# Side-chain requirements of a minibinder against a GyrI-like protein

This site on a Streptomyces GyrI-like small molecule binding domain-containing protein poses a mixed chemical problem. A binder must cover hydrophobic side chains, satisfy exposed backbone groups and accommodate loops bearing both charges.

Target sequence: MRYRIVEKEEFRVVGRKARVPLVHEGGNPAIAGFVRGIGPETLGRITALSDQGPAGIVGVSDRLDPSRAEGTELDYHHGVVTCAEAPEDMDVLAVPAGI

Starting minibinder, 94 residues: MFKFDLSEEKQGEFINIMIKLLIDLKDVFKTDNVYLIFEFEDDDGDVYFGIYVPENKKYIIWTFKNGEKMYKFAKEMYKNREKDIKEIKKILKQ

Computed backbone of the complex, before any changes:
């Protein structure tokens, strides 16, 4: 499978987040339930905010426990890359440029 | 959920594989500033995932015709992660 390299400065992900457990094998029911629970209306509002590459819905994980043991927690963000002002009912992840 | 043609169960497994790959990527790059990005582009139903390293100000992206192909690629990358992650690091450092 061929790849591409794309240049990207810092960006923001706007959407919804959940604190979920790390699961080493199989799927992650907490993430699946979280995404299912967003619902089509809210998902449409999130999708409509997309205005930068990468386009569409992205998933981003953050704040992993240093031990990385089964059942420890992390933040999972389900959102879009955008410069738009985030609605009050949504979460923002700032992804900084390198130092 | 994502707009790719995977069952809900496989979507969950794919996301979990990405989280585990991210752990290994952070260790290899020796930084917490590494991100996995995935979703599909519009119109043709193509899907993608990518790895973004802010220090390098770029991401590597793979595009697939469907979610099943992306899912299989992710599983293979995780299976071969010691080799594949080192290769990704070399590519992004260029």
């Amino acid at each position: 499978m061929r790849y591409r390299i794309v240049e990207k400065e810092e960006f923001r992900v706007v959407g919804r987040k959940a604190r979920v457990p790390l699961v080493h094998e199989g799927g992650n029911p907490a993430i699946a339930g979280f995404v299912r629970g967003i619902g089509p209306e809210t998902l449409g509002r999130i999708t409509a905010l997309s205005d930068q590459g990468p386009a569409g819905i992205v998933g981003v994980s953050d704040r992993l426990d240093p031990s990385r043991a089964e059942g420890t927690e992390l933040d999972y963000h389900h959102g879009v890359v955008t410069c738009a002002e985030a609605p009050e009912d949504m979460d923002v992840l700032a992804v900084p440029a390198g130092i | 959920m994502f707009k790719f043609d995977l069952s809900e169960e496989k979507q969950g497994e794919f996301i979990n594989i990405m989280i585990k790959l991210l752990i290994d990527l952070k260790d290899v790059f020796k930084t917490d500033n590494v991100y996995l990005i995935f979703e599909f582009e519009d119109d043709d139903g193509d899907v993608y995932f990518g790895i973004y390293v802010p220090e390098n100000k770029k991401y590597i992206i793979w595009t697939f015709k469907n979610g099943e192909k992306m899912y299989k690629f992710a599983k293979e990358m995780y299976k071969n992660r010691e080799k594949d992650i080192k290769e990704i690091k070399k590519i992004l450092k260029q």

All structures and binding changes described here are computed, and none is measured. Each variant is made from the current lead and compared with it.

## K57R

Binder Lys57, in strand 3, pairs its backbone with target Lys8 and forms a salt bridge with target Glu9. Arginine is predicted to bind better, and the variant becomes the current lead. Both interactions persist, so the local contacts do not explain the gain, although binder Lys26 and Asp32 now reach target Arg68.

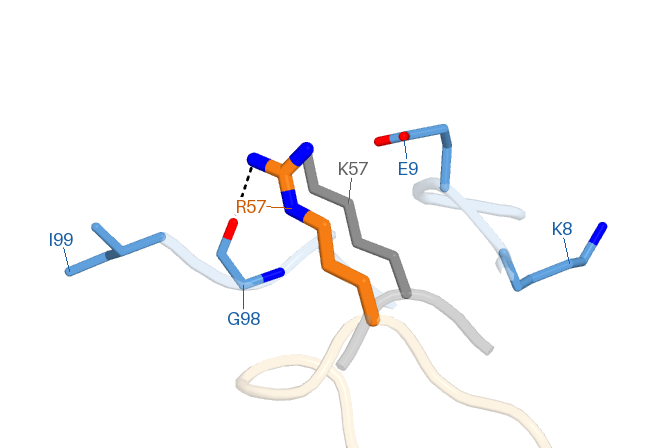
K57R, with the old side chain gray, the new one orange, and target Lys8, Glu9, Gly98 and Ile99 blue. Each close-up shows one of several predicted models, with close polar atoms joined by dashes; some don't hold up in repeat predictions, and the text doesn't count them.

## E13D

Glu13, in the binder's helix 1, grazes target Gly26 and Gly27. Aspartate leaves predicted binding about the same and is not kept. The shorter acid makes equally marginal contact, suggesting that its length matters little.

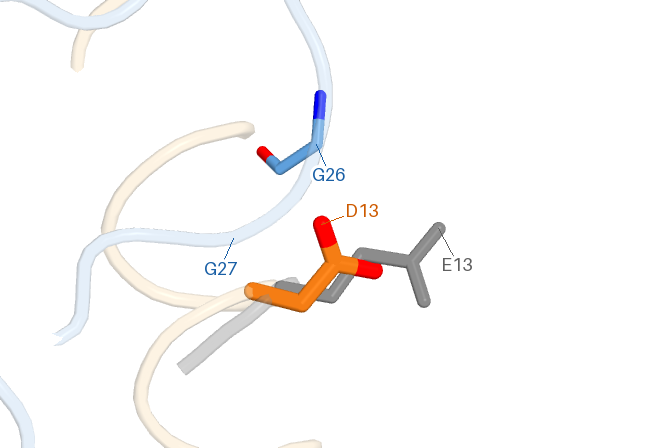
E13D beside target Gly26 and Gly27.

## Y59V

Binder Tyr59 pairs its backbone with target Val6 and rests against target Pro54. Valine is predicted to bind worse and is discarded. It keeps the pairing but touches target Lys8 instead of Pro54, while binder Phe38 loses its backbone hydrogen bond to target Gly59. The larger ring may help seat the binder's strands.

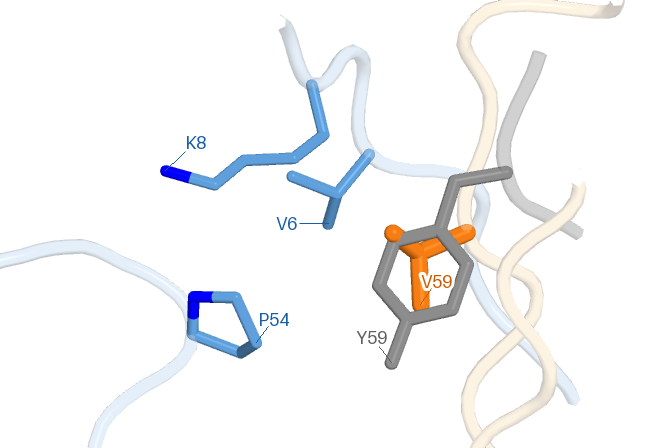
Y59V with target Val6, Lys8 and Pro54.

## E41N

Glu41, in a binder loop, lies against target Ile57. With asparagine, predicted binding is essentially unchanged, and the current lead stands. The new residue only brushes Ile57, so this contact probably contributes little.

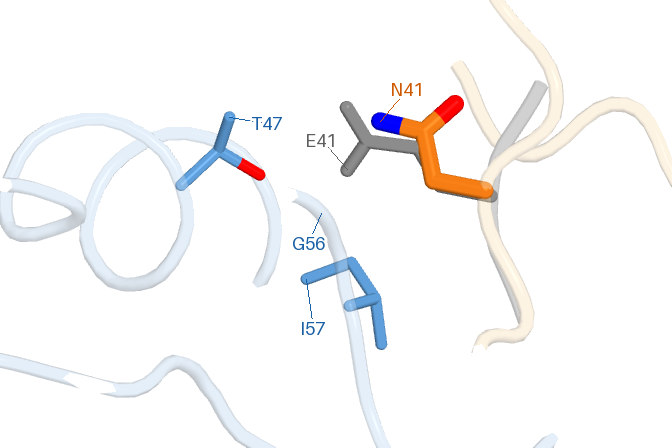
E41N near target Thr47, Gly56 and Ile57.

## K26R

Binder Lys26, in helix 1, lies against the like-charged target Arg68. The substitution is predicted to stabilize the complex and is carried forward. Arginine forms a salt bridge with target Asp62 and contacts target Leu64, as binder Leu22 now does too. Its longer reach plausibly lets it exchange a positive neighbor for a complementary one.

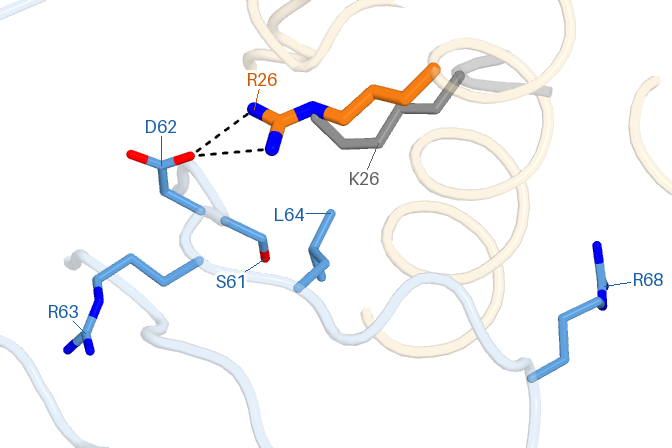
K26R with target Ser61, Asp62, Arg63, Leu64 and Arg68.

## I37L

In the binder's strand 1, Ile37 covers target Phe11, Val58 and Val60. Leucine is predicted to bind about equally well and is not adopted. It gives up Val58 but retains Phe11 and Val60, which seems to be enough hydrophobic coverage.

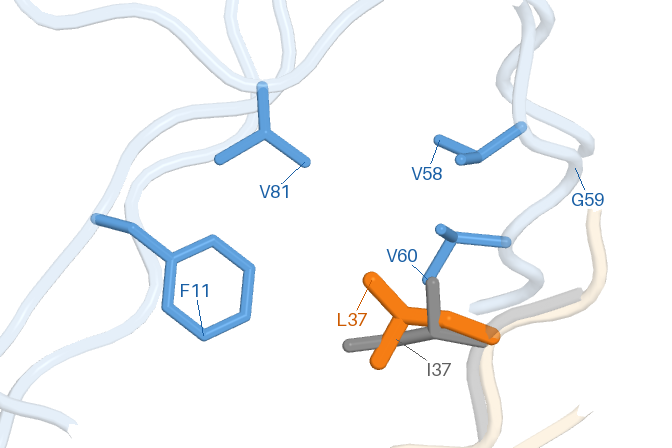
I37L among target Phe11, Val58, Gly59, Val60 and Val81.

## I19L

Binder Ile19 meets target Leu74 from helix 1. The leucine variant is predicted to bind much worse, so isoleucine stays. Leucine retains Leu74 and adds target Ile31, while a few contacts shift elsewhere. The contacts leave the large penalty unexplained, though the different branching may fit this surface poorly.

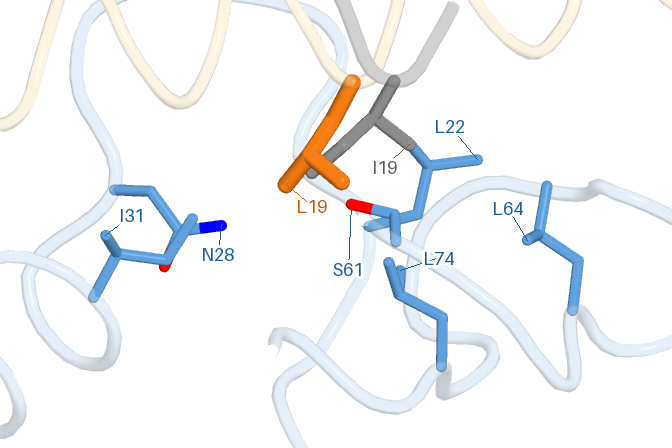
I19L with target Leu22, Asn28, Ile31, Ser61, Leu64 and Leu74.

## E9Y

Binder Glu9, early in helix 1, has no consistent partner on the target. Tyrosine is predicted to bind better and joins the current lead. It lies against target Gly26 and Gly27, and binder Lys20 and Ile23 gain contacts farther along the helix. Glycines leave their backbone exposed, which probably suits a flat ring.

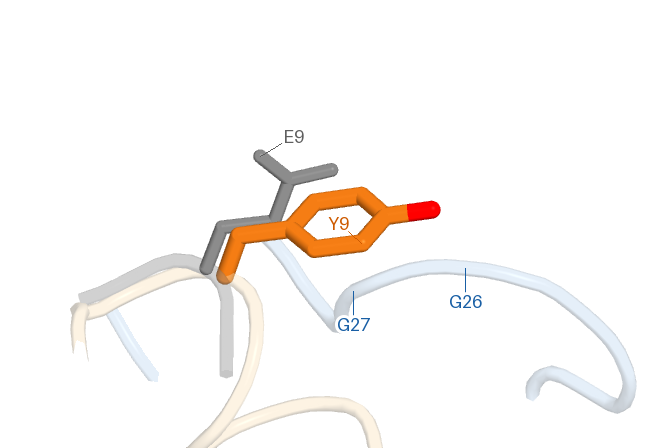
E9Y beside target Gly26 and Gly27.

## R57K

Binder Arg57 holds the backbone pairing with target Lys8 and the salt bridge to target Glu9. Restoring lysine makes no appreciable difference to predicted binding, and arginine is retained. Both interactions again survive. Either cation appears adequate, and arginine's earlier advantage may depend on the surrounding sequence.

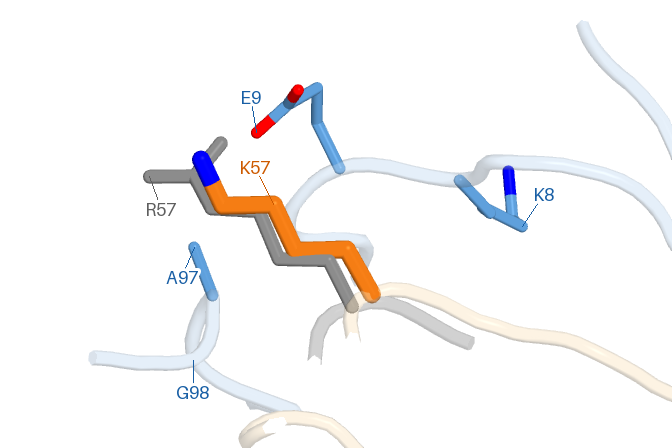
R57K with target Lys8, Glu9, Ala97 and Gly98.

## W62I

Trp62, in the binder's strand 3, spans target Met1 and Tyr3. Isoleucine is predicted to destabilize the complex severely and is rejected. It keeps contact with target Met1 but loses Tyr3, and distant contacts of binder Lys20 and Asp24 also disappear. The broad indole likely supplies aromatic packing that a smaller aliphatic group cannot.

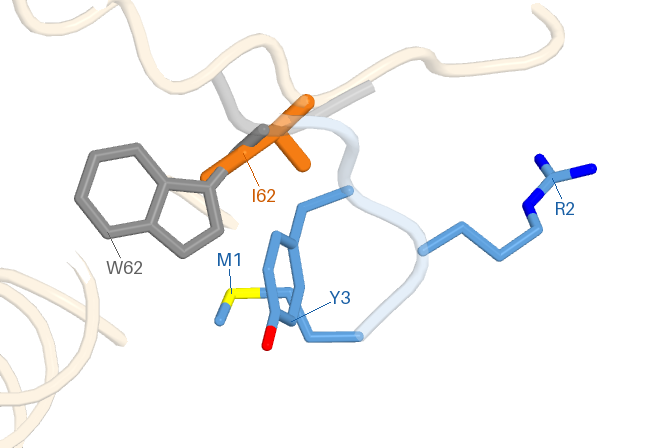
W62I with target Met1, Arg2 and Tyr3.

## K20N

Binder Lys20 touches target Leu22, His24 and Arg68 and hydrogen-bonds to the His24 backbone. The asparagine variant is predicted to bind worse and is set aside. It stays on His24 and adds a hydrogen bond to the backbone of target Val23, but loses Leu22 and Arg68. Packing by lysine's long chain seems to be worth more than the extra bond.

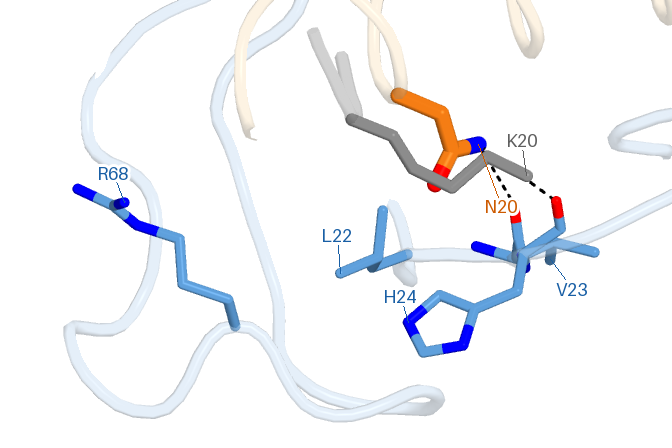
K20N with target Leu22, Val23, His24 and Arg68.

## G12A

Gly12, in the binder's helix 1, skims target Gly26, Gly27 and Asn28. Adding a methyl group is predicted to destabilize the complex, so glycine remains. Alanine makes only faint contact with target Gly27, Asn28 and Ala32, and binder Asn16 loses its hydrogen bond to the Gly27 backbone. Even this small group may nudge the helix out of position.

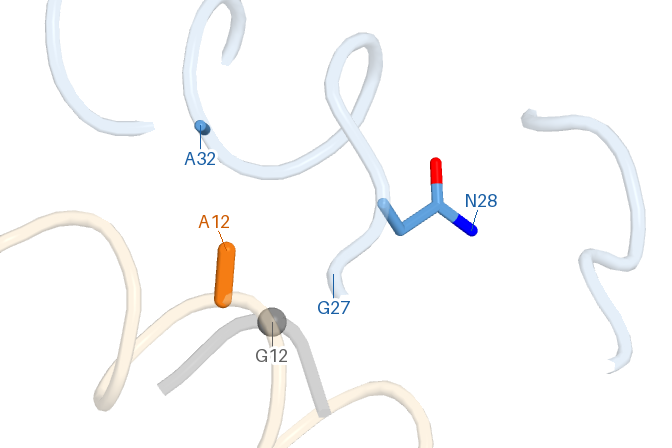
G12A near target Gly27, Asn28 and Ala32.

## F40Y

Binder Phe40, in a loop, shares a backbone hydrogen bond with target Ile57 and leans on Ile57 and His78. Tyrosine is predicted to bind comparably, leaving the current lead unchanged. It only grazes target Ala55, Gly56 and Ile57, and the contacts do not explain why this loosening carries no evident cost.

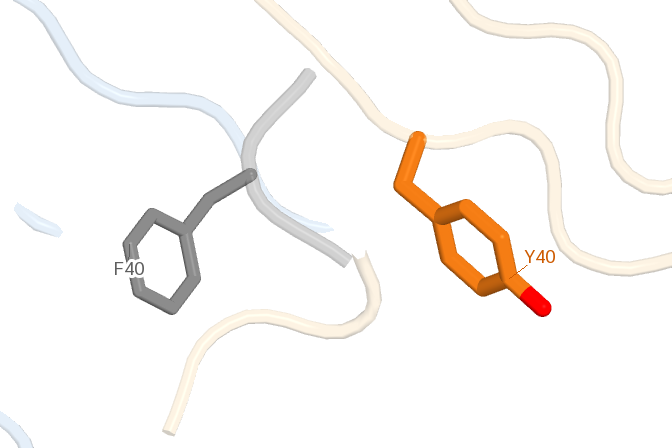
F40Y, with the old binder laid onto the new pose and no target residue close enough to draw.

## P54G

Binder Pro54, in the loop before strand 3, touches target Ala97 and shares a backbone hydrogen bond with target Gly98. Glycine is predicted to stabilize the complex and is kept. Only the hydrogen bond remains locally, but binder Asn33 now engages target Pro96, and binder Tyr35 reaches target Val60. Removing the rigid ring may let neighboring segments settle closer.

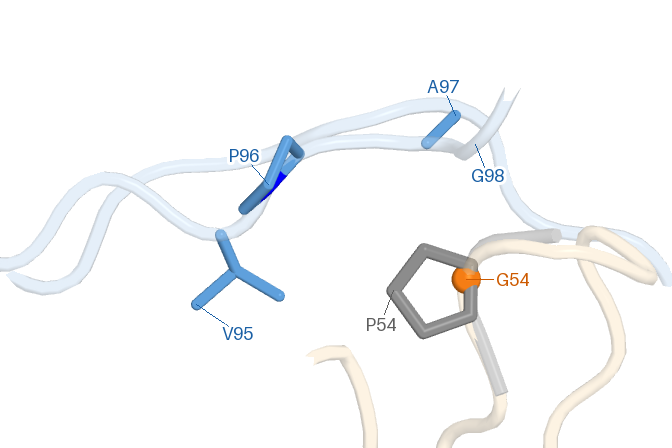
P54G with target Val95, Pro96, Ala97 and Gly98.

## D44P

Asp44 occupies a binder loop without lasting target contact. Predicted binding is about the same with proline, which is not carried forward. Proline also finds no steady partner, consistent with a position outside the interface.

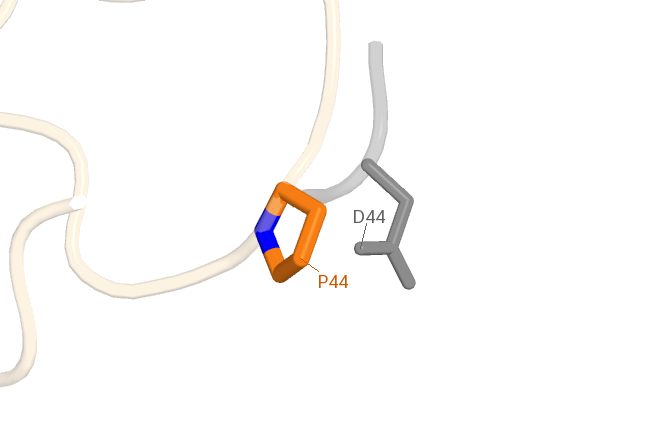
D44P, with no target residue near enough to draw.

## R26E

Binder Arg26 pairs with target Asp62 and lies against target Leu64. Reversing its charge is predicted to destabilize the complex, and arginine stays. Glutamate forms a salt bridge with target Arg68 instead, while binder Asn16 and Lys20 lose contacts. Since both lysine and glutamate contact Arg68 and fare worse than arginine, reaching Asp62 and Leu64 is probably what counts.

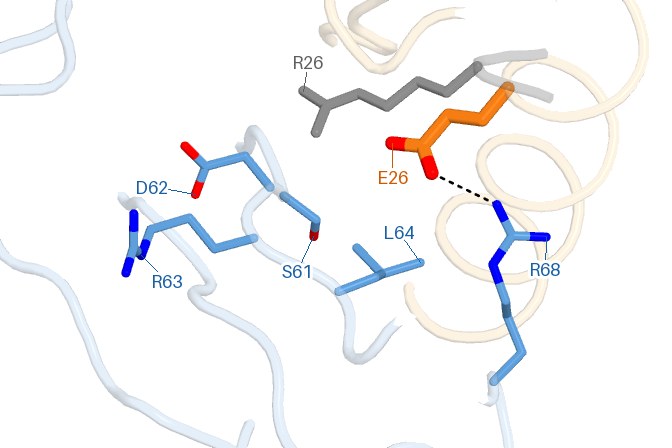
R26E with target Ser61, Asp62, Arg63, Leu64 and Arg68.

## G54M

Binder Gly54 meets the target only through its backbone hydrogen bond to Gly98. Methionine is predicted to bind much worse and is discarded. It keeps that bond and lies along target Val95 through Gly98, yet binder Asn16 and Lys20 lose contacts in helix 1. With glycine also preferred over proline, bulk here may compromise the fit elsewhere.

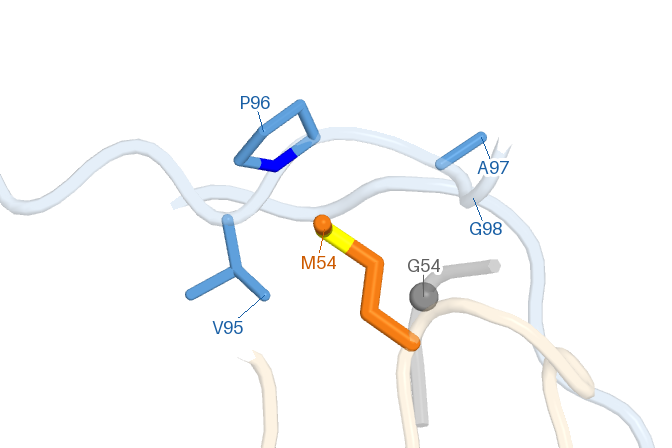
G54M with target Val95, Pro96, Ala97 and Gly98.

## I37L with Tyr9 and Gly54 present

Binder Ile37 still covers target Phe11, Val58 and Val60 when leucine is tried in this background. Predicted binding again holds about level, and isoleucine remains. Leucine once more keeps Phe11 and Val60 without Val58, suggesting that this patch accepts either isomer.

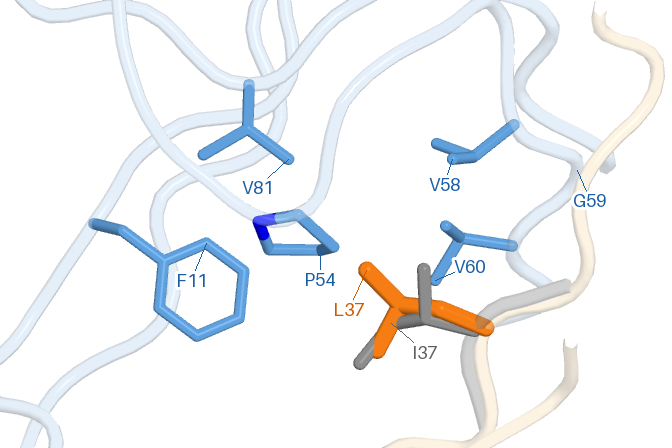
I37L among target Phe11, Pro54, Val58, Gly59, Val60 and Val81.

## K57R, K26R, E9Y and P54G together

The best design carries these four substitutions. It is predicted to bind much better than the starting minibinder, and its interface is modelled with confidence.

Final sequence: MFKFDLSEYKQGEFINIMIKLLIDLRDVFKTDNVYLIFEFEDDDGDVYFGIYVGENRKYIIWTFKNGEKMYKFAKEMYKNREKDIKEIKKILKQ

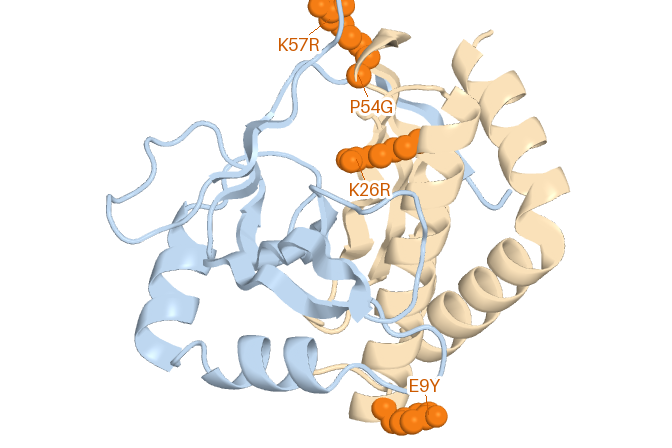
The final complex, with the target pale blue, the binder pale orange and the side chains that differ from the start as orange spheres.

## What the target wants from a binder

The predictions favor a binder that combines backbone pairing with a closely fitted helix. Binder residues 57, 59 and 61 pair with target Lys8, Val6 and Arg4, and binder residues 38 and 40 with target Gly59 and Ile57. Around this framework, the preferred binder side chains are large aromatics at 59 and 62, over target Pro54 and Tyr3, and glycine at 54. Either isoleucine or leucine serves at 37, and arginine at 57 matches or betters lysine opposite target Glu9.

Along the binder's helix, the predictions favor Tyr9 and Gly12 at the target's glycine-containing loop, where binder Asn16 also hydrogen-bonds, though that position is never varied. They likewise favor Ile19 against target Leu74, the long Lys20 across target Leu22 and His24, and Arg26 reaching target Asp62. Binder positions 13, 40, 41 and 44 tolerate the single substitution tried at each.

The largest predicted penalties come from leucine at binder position 19, isoleucine at 62 and methionine at 54. The predictions also disfavor a methyl group at 12, a short amide at 20, an acid at 26 and a small branched side chain at 59.